# Designing a minibinder for a UPF0033 domain

The target is a UPF0033 domain-containing protein from Catenovulum.

Target sequence: MRFSLDSTGQMCPMPLLNLKLLLKNCKTGDTIEQSITDKTSLKDIPAWLENKGHQVEIIEKSDGTYLIKSLIL

Starting binder: SILEEISQIILFLLVMFEDEEQEKYVRYLKEQFEELMKNKKDKGDLLKLAKELKKILEEIIHRVGGVDKEIAFRLLNKVENIIKILQ

The predicted pose of the binder on its target:
Amino acid sequence: MRFSLDSTGQMCPMPLLNLKLLLKNCKTGDTIEQSITDKTSLKDIPAWLENKGHQVEIIEKSDGTYLIKSLIL
Amino acid sequence: SILEEISQIILFLLVMFEDEEQEKYVRYLKEQFEELMKNKKDKGDLLKLAKELKKILEEIIHRVGGVDKEIAFRLLNKVENIIKILQ
């Protein structure tokens, strides 16, 4: 499935904690698109996802928000 | 704010202790915090809660690595500051 998570305006560690809660409902092959504005989370979330073996892509939007796209493996 | 930071620490610990025996104790602390929020926020009761959260954070730092460990250190620093303020 595709999941969406809006974490814009949240500060570290809230975006990562909410991502972890969503991951409990995910299976291999699922994707998550998470929107963030917090720069600490921009570093922490990809690092955490990659350490867990997931693929991650970061897209910077023109409005200064970031979209973290992950493939759950 | 102190209250927001306490909420963040509690959520972090609930996530880290999911499906473990310690989750029950953290849920108990969450209930105590919610009671403090509903009633008169006694500085002494809030200090007791912060000290319990600090103790649990100190334990979990030794169990986790990577980003989780970095977050635990940041939260430990926050709770130490909360304790200073409330003392």
């Amino acid at each position: 499935m595709r999941f969406s998570l809006d974490s814009t305006g949240q500060m570290c560690p809230m975006p990562l904690l909410n991502l972890k809660l969503l991951l409990k409902n995910c299976k291999t092959g699922d994707t998550i698109e998470q929107s963030i504005t917090d720069k600490t989370s921009l570093k922490d979330i990809p690092a955490w996802l990659e350490n867990k073996g997931h693929q991650v892509e970061i897209i910077e939007k023109s409005d200064g928000t970031y979209l973290i796209k992950s493939l759950i493996l | 704010s102190i209250l927001e930071e306490i909420s963040q620490i509690i959520l972090f610990l609930l996530v880290m202790f999911e499906d473990e025996e310690q989750e029950k104790y953290v849920r108990y602390l969450k209930e105590q915090f919610e009671e403090l929020m509903k009633n008169k926020k006694d500085k002494g009761d809030l200090l007791k809660l912060a000290k319990e959260l600090k103790k649990i954070l100190e334990e979990i730092i030794h169990r986790v690595g990577g980003v989780d460990k970095e977050i635990a250190f940041r939260l430990l620093n926050k709770v130490e500051n909360i304790i200073k303020i409330l003392q």

All structures and binding outcomes here are computed predictions, not measurements.

## Glu18Trp

Binder Glu18, in a loop, packs against target Lys24 and forms a salt bridge with it. With tryptophan there, predicted binding is essentially unchanged, and the starting design remains the baseline. Trp18 finds no steady partner, but the backbone of binder Leu14 now hydrogen-bonds to Lys24, which may compensate.

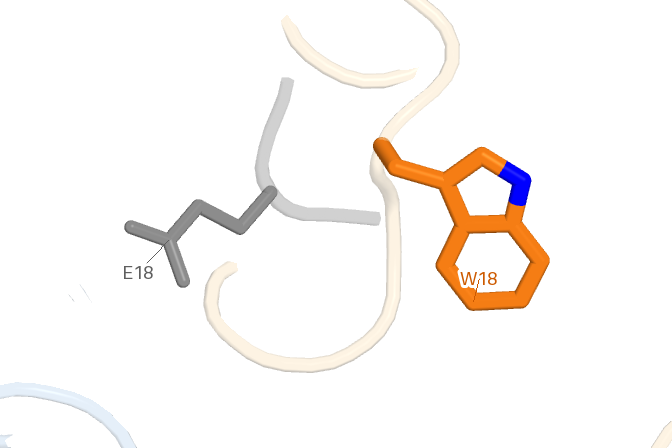
Glu18Trp in superposition, with the old side chain gray and the new one orange; target residues, blue elsewhere, are too distant to appear. Dashes in these pictures mark polar contacts in a single prediction; the text follows the consensus of the predictions, so the two can differ.

## Gln8Asn/Glu34Asp/Arg74Thr

In binder helix 1, Gln8 rests on target Met14. Glu34 in helix 2 has no steady target contact, while Arg74 in helix 4 pairs with target Asp44. The mutant ranks far lower. It has no reliable bound pose, and the three edits' effects cannot be separated.

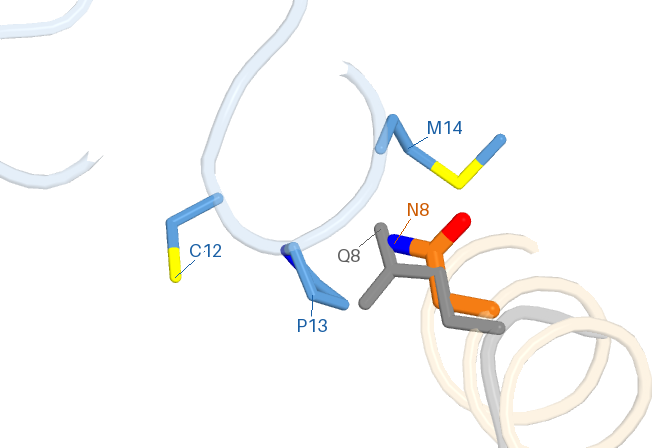
Gln8Asn with target Cys12, Pro13 and Met14.

## Asp68Phe

Asp68, in binder helix 4, makes a salt bridge with target Lys20 and a hydrogen bond to target Trp48. Phenylalanine brings a predicted loss and an uncertain pose, probably because its ring can supply neither interaction.

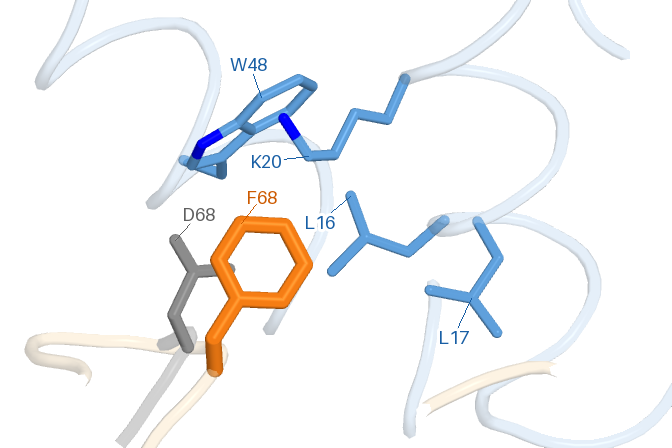
Asp68Phe with target Leu16, Leu17, Lys20 and Trp48.

## Glu18Gln

This edit neutralizes the binder glutamate that pairs with target Lys24. Predicted binding is weaker, and Gln18 makes no lasting contact. Since tryptophan also gives up the salt bridge and is tolerated, the missing charge is not a full explanation.

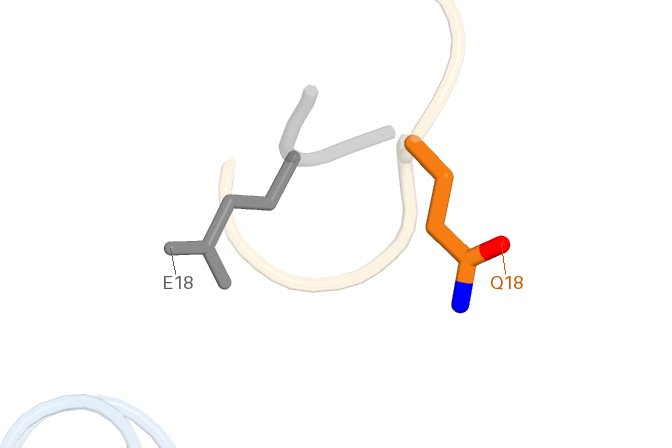
Glu18Gln in superposition, with no target residue near enough to draw.

## Asp68Val

Valine replaces the binder aspartate that engages target Lys20 and Trp48. This is predicted to be severely damaging, with no dependable pose. A small nonpolar group apparently serves these polar partners no better than a large one.

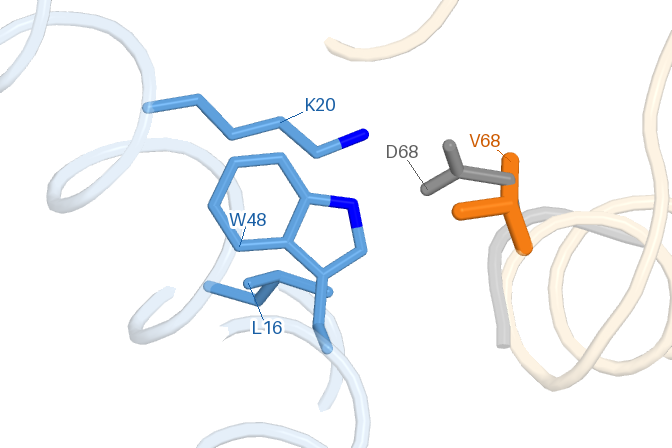
Asp68Val overlaid on the baseline pose, with target Leu16, Lys20 and Trp48.

## Leu75Lys

Leu75, in binder helix 4, only grazes target Pro13. Lysine produces a large predicted loss and leaves the binder's placement unclear. Positive charge may be unwelcome here, though so faint an original contact explains little.

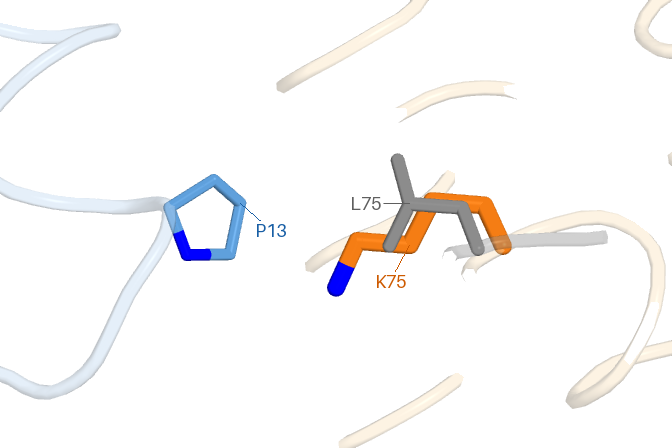
Leu75Lys with target Pro13.

## Phe12Ala/Glu18Ala/Asp68Tyr

Binder Phe12, in helix 1, packs against target Leu17; Glu18 pairs with target Lys24, and Asp68 holds target Lys20 and Trp48. The mutant ranks much lower and cannot be placed reliably. Losing Asp68 might suffice, but hydrophobic packing and a second salt bridge are removed too.

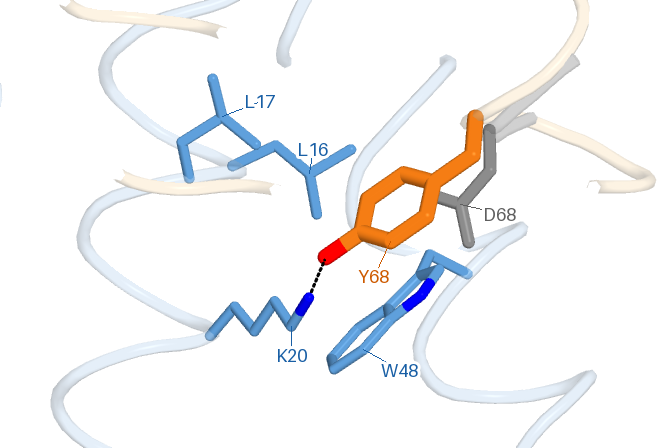
Asp68Tyr with target Leu16, Leu17, Lys20 and Trp48.

## Ile71Tyr

Ile71, in binder helix 4, sits against target Pro13 and Leu16. With tyrosine, predicted binding is far weaker and no clear pose emerges. The ring is probably too bulky for this space.

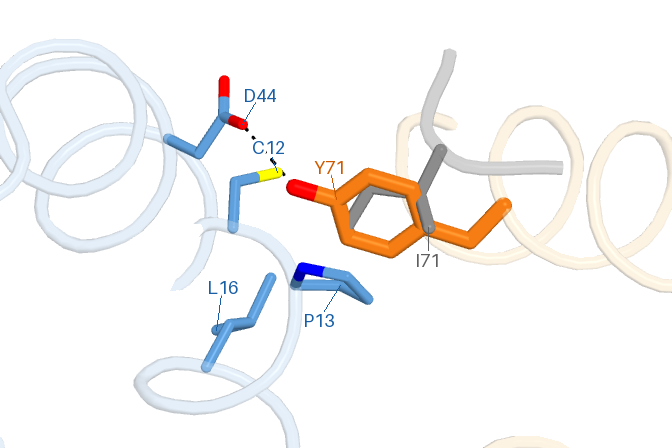
Ile71Tyr with target Cys12, Pro13, Leu16 and Asp44.

## Phe12His

Histidine takes the place of the binder phenylalanine lying on target Leu17. The result is a large predicted loss, without a trustworthy pose. A smaller, more polar ring is likely a poor cover for leucine's hydrocarbon side chain.

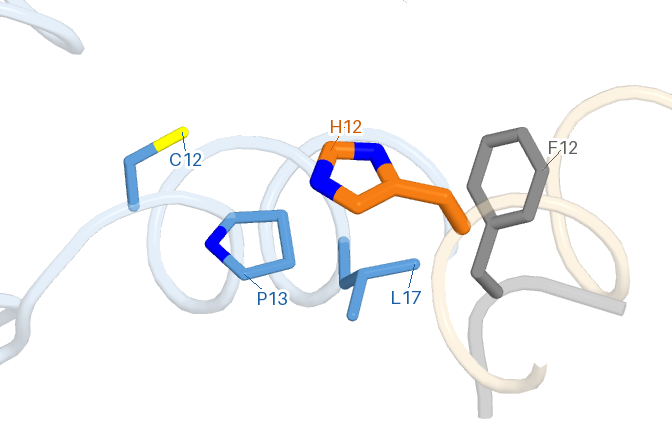
Phe12His with target Cys12, Pro13 and Leu17.

## Ile71Val

This edit trims one carbon from the binder residue touching target Pro13 and Leu16. It is predicted to be advantageous and becomes the baseline. Val71 keeps Pro13 but lets go of Leu16. Together with the tyrosine result, this suggests a tight site where a smaller side chain lets the helix settle more comfortably.

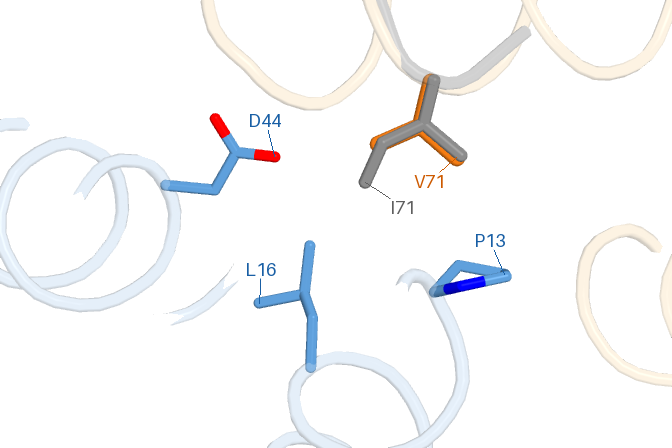
Ile71Val with target Pro13, Leu16 and Asp44.

## Phe12Tyr/Glu70Arg/Arg74Val

Binder Phe12 covers target Leu17. In helix 4, Glu70 lies near the like-charged target Asp44, while Arg74 pairs with Asp44 but approaches target Lys43. The mutant ranks about level, so the baseline stays.

Tyr12 still covers Leu17, Arg70 takes over the bridge to Asp44, and Val74 has no steady contact. Any benefit may be offset by losses elsewhere, including binder Glu18's salt bridge and some packing by binder Leu11 and Val67.

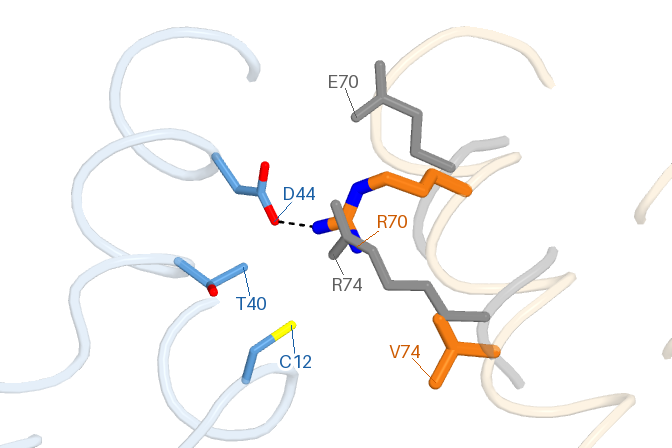
Glu70Arg and Arg74Val with target Cys12, Thr40 and Asp44.

## Asp68Asn

Asparagine keeps the shape of the binder aspartate facing target Lys20 and Trp48, but removes its charge. Predicted binding is much weaker, and the pose becomes uncertain. Because an amide can still accept hydrogen bonds, this points to the negative charge as the important feature.

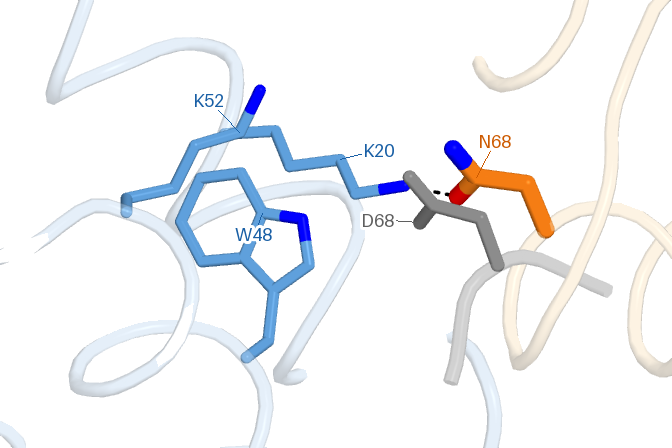
Asp68Asn with target Lys20, Trp48 and Lys52.

## Asp68Glu/Val71Phe/Arg74Gln

All three edits fall in binder helix 4, where Asp68 meets target Lys20 and Trp48, Val71 meets Pro13, and Arg74 meets Asp44. Together they are predicted to be highly damaging, leaving no credible pose. Phe71 may crowd the site as tyrosine seems to, so we cannot tell whether Glu68 alone would be tolerated.

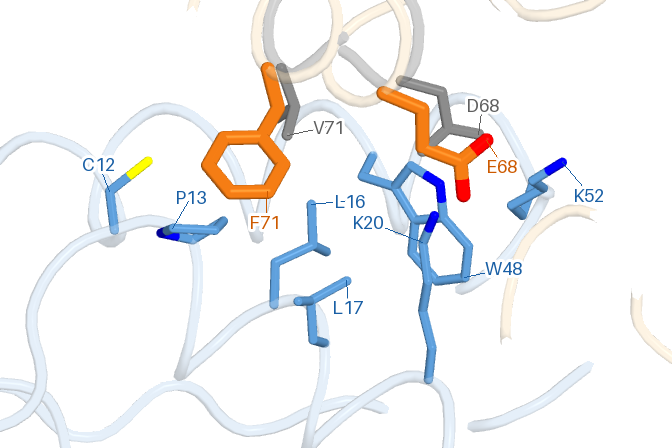
Val71Phe and Asp68Glu overlaid on the baseline pose, with target residues including Pro13, Leu16, Lys20 and Trp48.

## Val15Tyr

Val15, in binder helix 1, packs against target Lys20 and Leu21. Tyrosine ranks far lower. It keeps both contacts and reaches target Lys24, but binder Asp68 loses its hydrogen bond to target Trp48. The large ring may shift the binder enough to disturb that anchor.

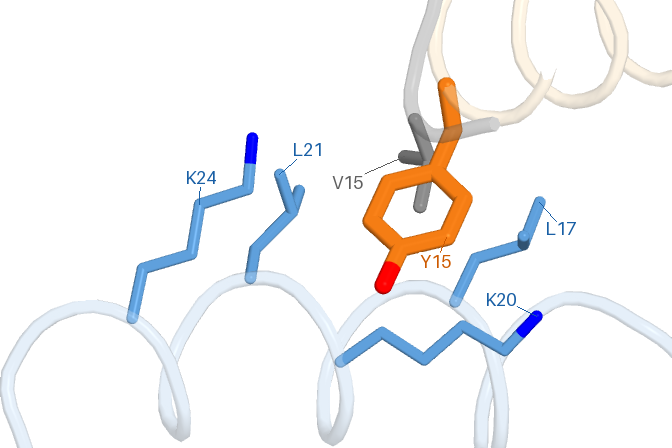
Val15Tyr with target Leu17, Lys20, Leu21 and Lys24.

## Leu75Gln

In the current baseline, binder Leu75 has no steady hold on the target. Glutamine gives a predicted gain and is carried forward alongside Val71. Gln75 packs against target Pro13. Its flexible, neutral side chain may reach the proline while leaving the amide in water, without the charge that lysine brings.

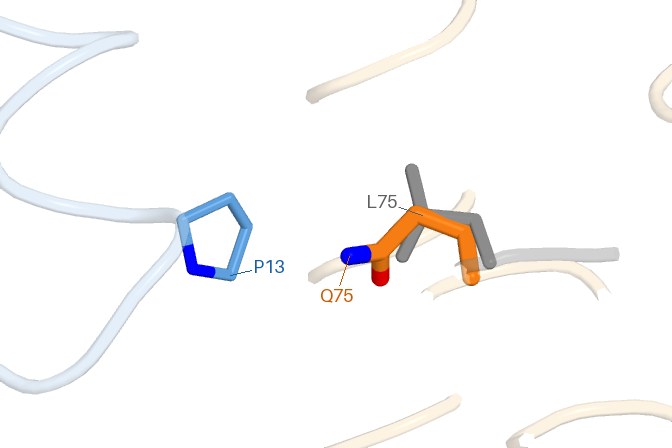
Leu75Gln with target Pro13.

## Val67Tyr/Asp68Met/Gln75Glu

Val67, in binder helix 4, nestles against target Asp44, Ala47 and Trp48. Asp68 bonds to target Lys20 and Trp48, and Gln75 touches target Pro13. This combination causes a large predicted loss, with no well-defined pose. Removing the charge at 68 could account for it, so the other edits cannot be judged individually.

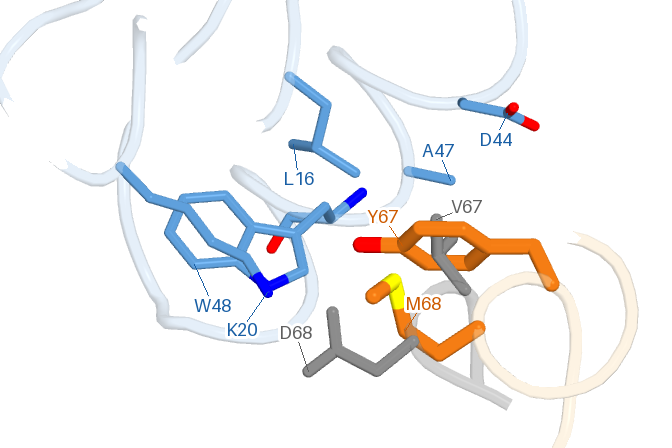
Val67Tyr and Asp68Met with target Leu16, Lys20, Asp44, Ala47 and Trp48.

## Gln8Asn

Here the binder glutamine on target Met14 is shortened with no accompanying edit. The mutant ranks lower. Asn8 still touches Met14, and binder Phe12, Val15 and Met16 gain contacts. However, binder Glu18 stops packing against target Lys24, and the salt bridges from binder Asp68 and Glu70 to target Lys20 and Lys43 disappear. Those losses probably outweigh the additions.

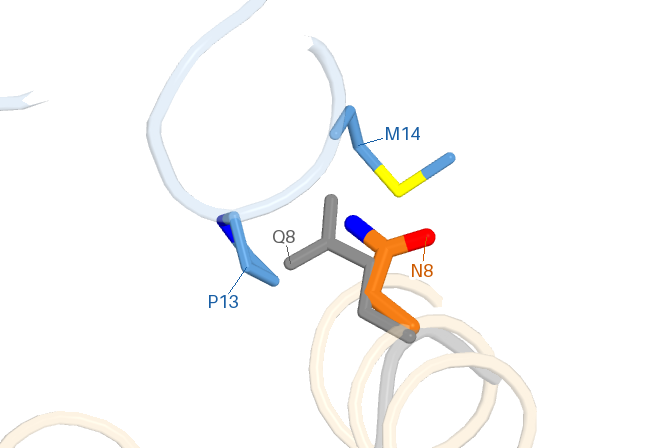
Gln8Asn with target Pro13 and Met14.

## Gln8Thr/Val15Leu/Arg74Lys

Binder Gln8 touches target Met14, and Val15 lies against target Leu17, Lys20 and Leu21. Arg74 bridges to target Asp44 while sitting near Lys43. Predicted binding is stronger, and all three edits enter the baseline.

Thr8 touches both Pro13 and Met14, Leu15 keeps valine's partners, and binder Leu11 gains contact with target Leu21. Lys74 gives up the salt bridge and merely brushes target Cys12 and Thr40. Better packing along helix 1 is a plausible cause, but no edit can be credited alone.

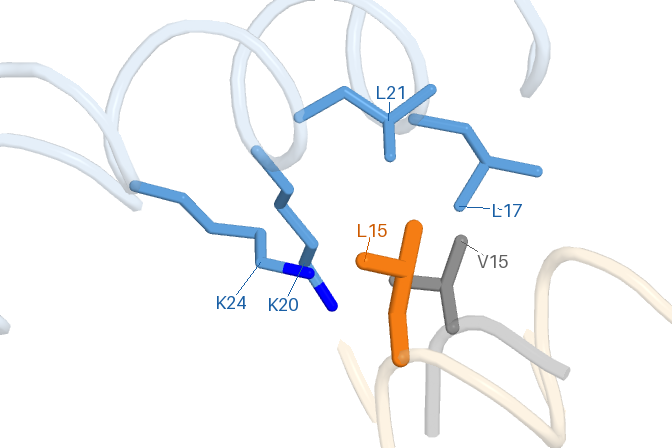
Val15Leu with target Leu17, Lys20, Leu21 and Lys24.

## The resulting design

The best design carries Gln8Thr/Val15Leu/Ile71Val/Arg74Lys/Leu75Gln. It ranks far higher than the start, and its interface is predicted with confidence.

Final binder: SILEEISTIILFLLLMFEDEEQEKYVRYLKEQFEELMKNKKDKGDLLKLAKELKKILEEIIHRVGGVDKEVAFKQLNKVENIIKILQ

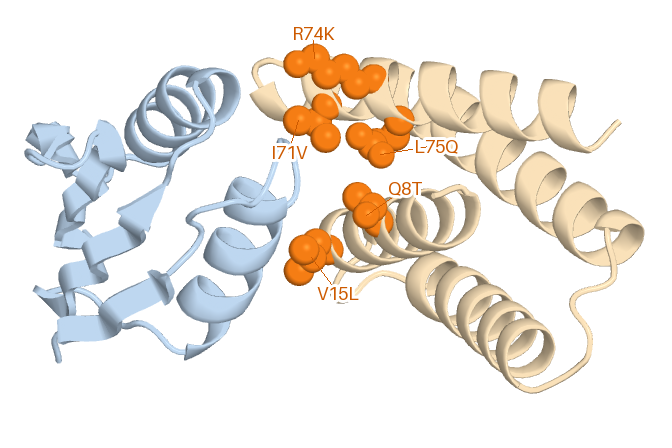
The whole complex, with the target pale blue, the binder pale orange and the changed side chains as orange spheres.

## What the target wants

The predictions favor aspartate at binder position 68, joining target Lys20 and Trp48, with Val67 packed alongside. Every neutral replacement of Asp68 ranks lower, and glutamate remains unresolved.

Along helix 1, they favor hydrophobic cover for target Leu17 and Leu21: Leu11, phenylalanine or perhaps tyrosine at 12, and leucine or valine at 15. Around target Pro13 and Met14, the best design uses compact Val71, neutral Gln75 and Thr8, the last supported only in combination. Glu18 makes a salt bridge to target Lys24, although tryptophan is tolerated there, and the bridge from position 74 to target Asp44 appears dispensable.

The predictions argue against bulky rings at binder positions 15 and 71, histidine at 12, lysine at 75, asparagine at 8 and glutamine at 18. Above all, they favor a snug fit that preserves Asp68's interactions over extra contacts gained at their expense.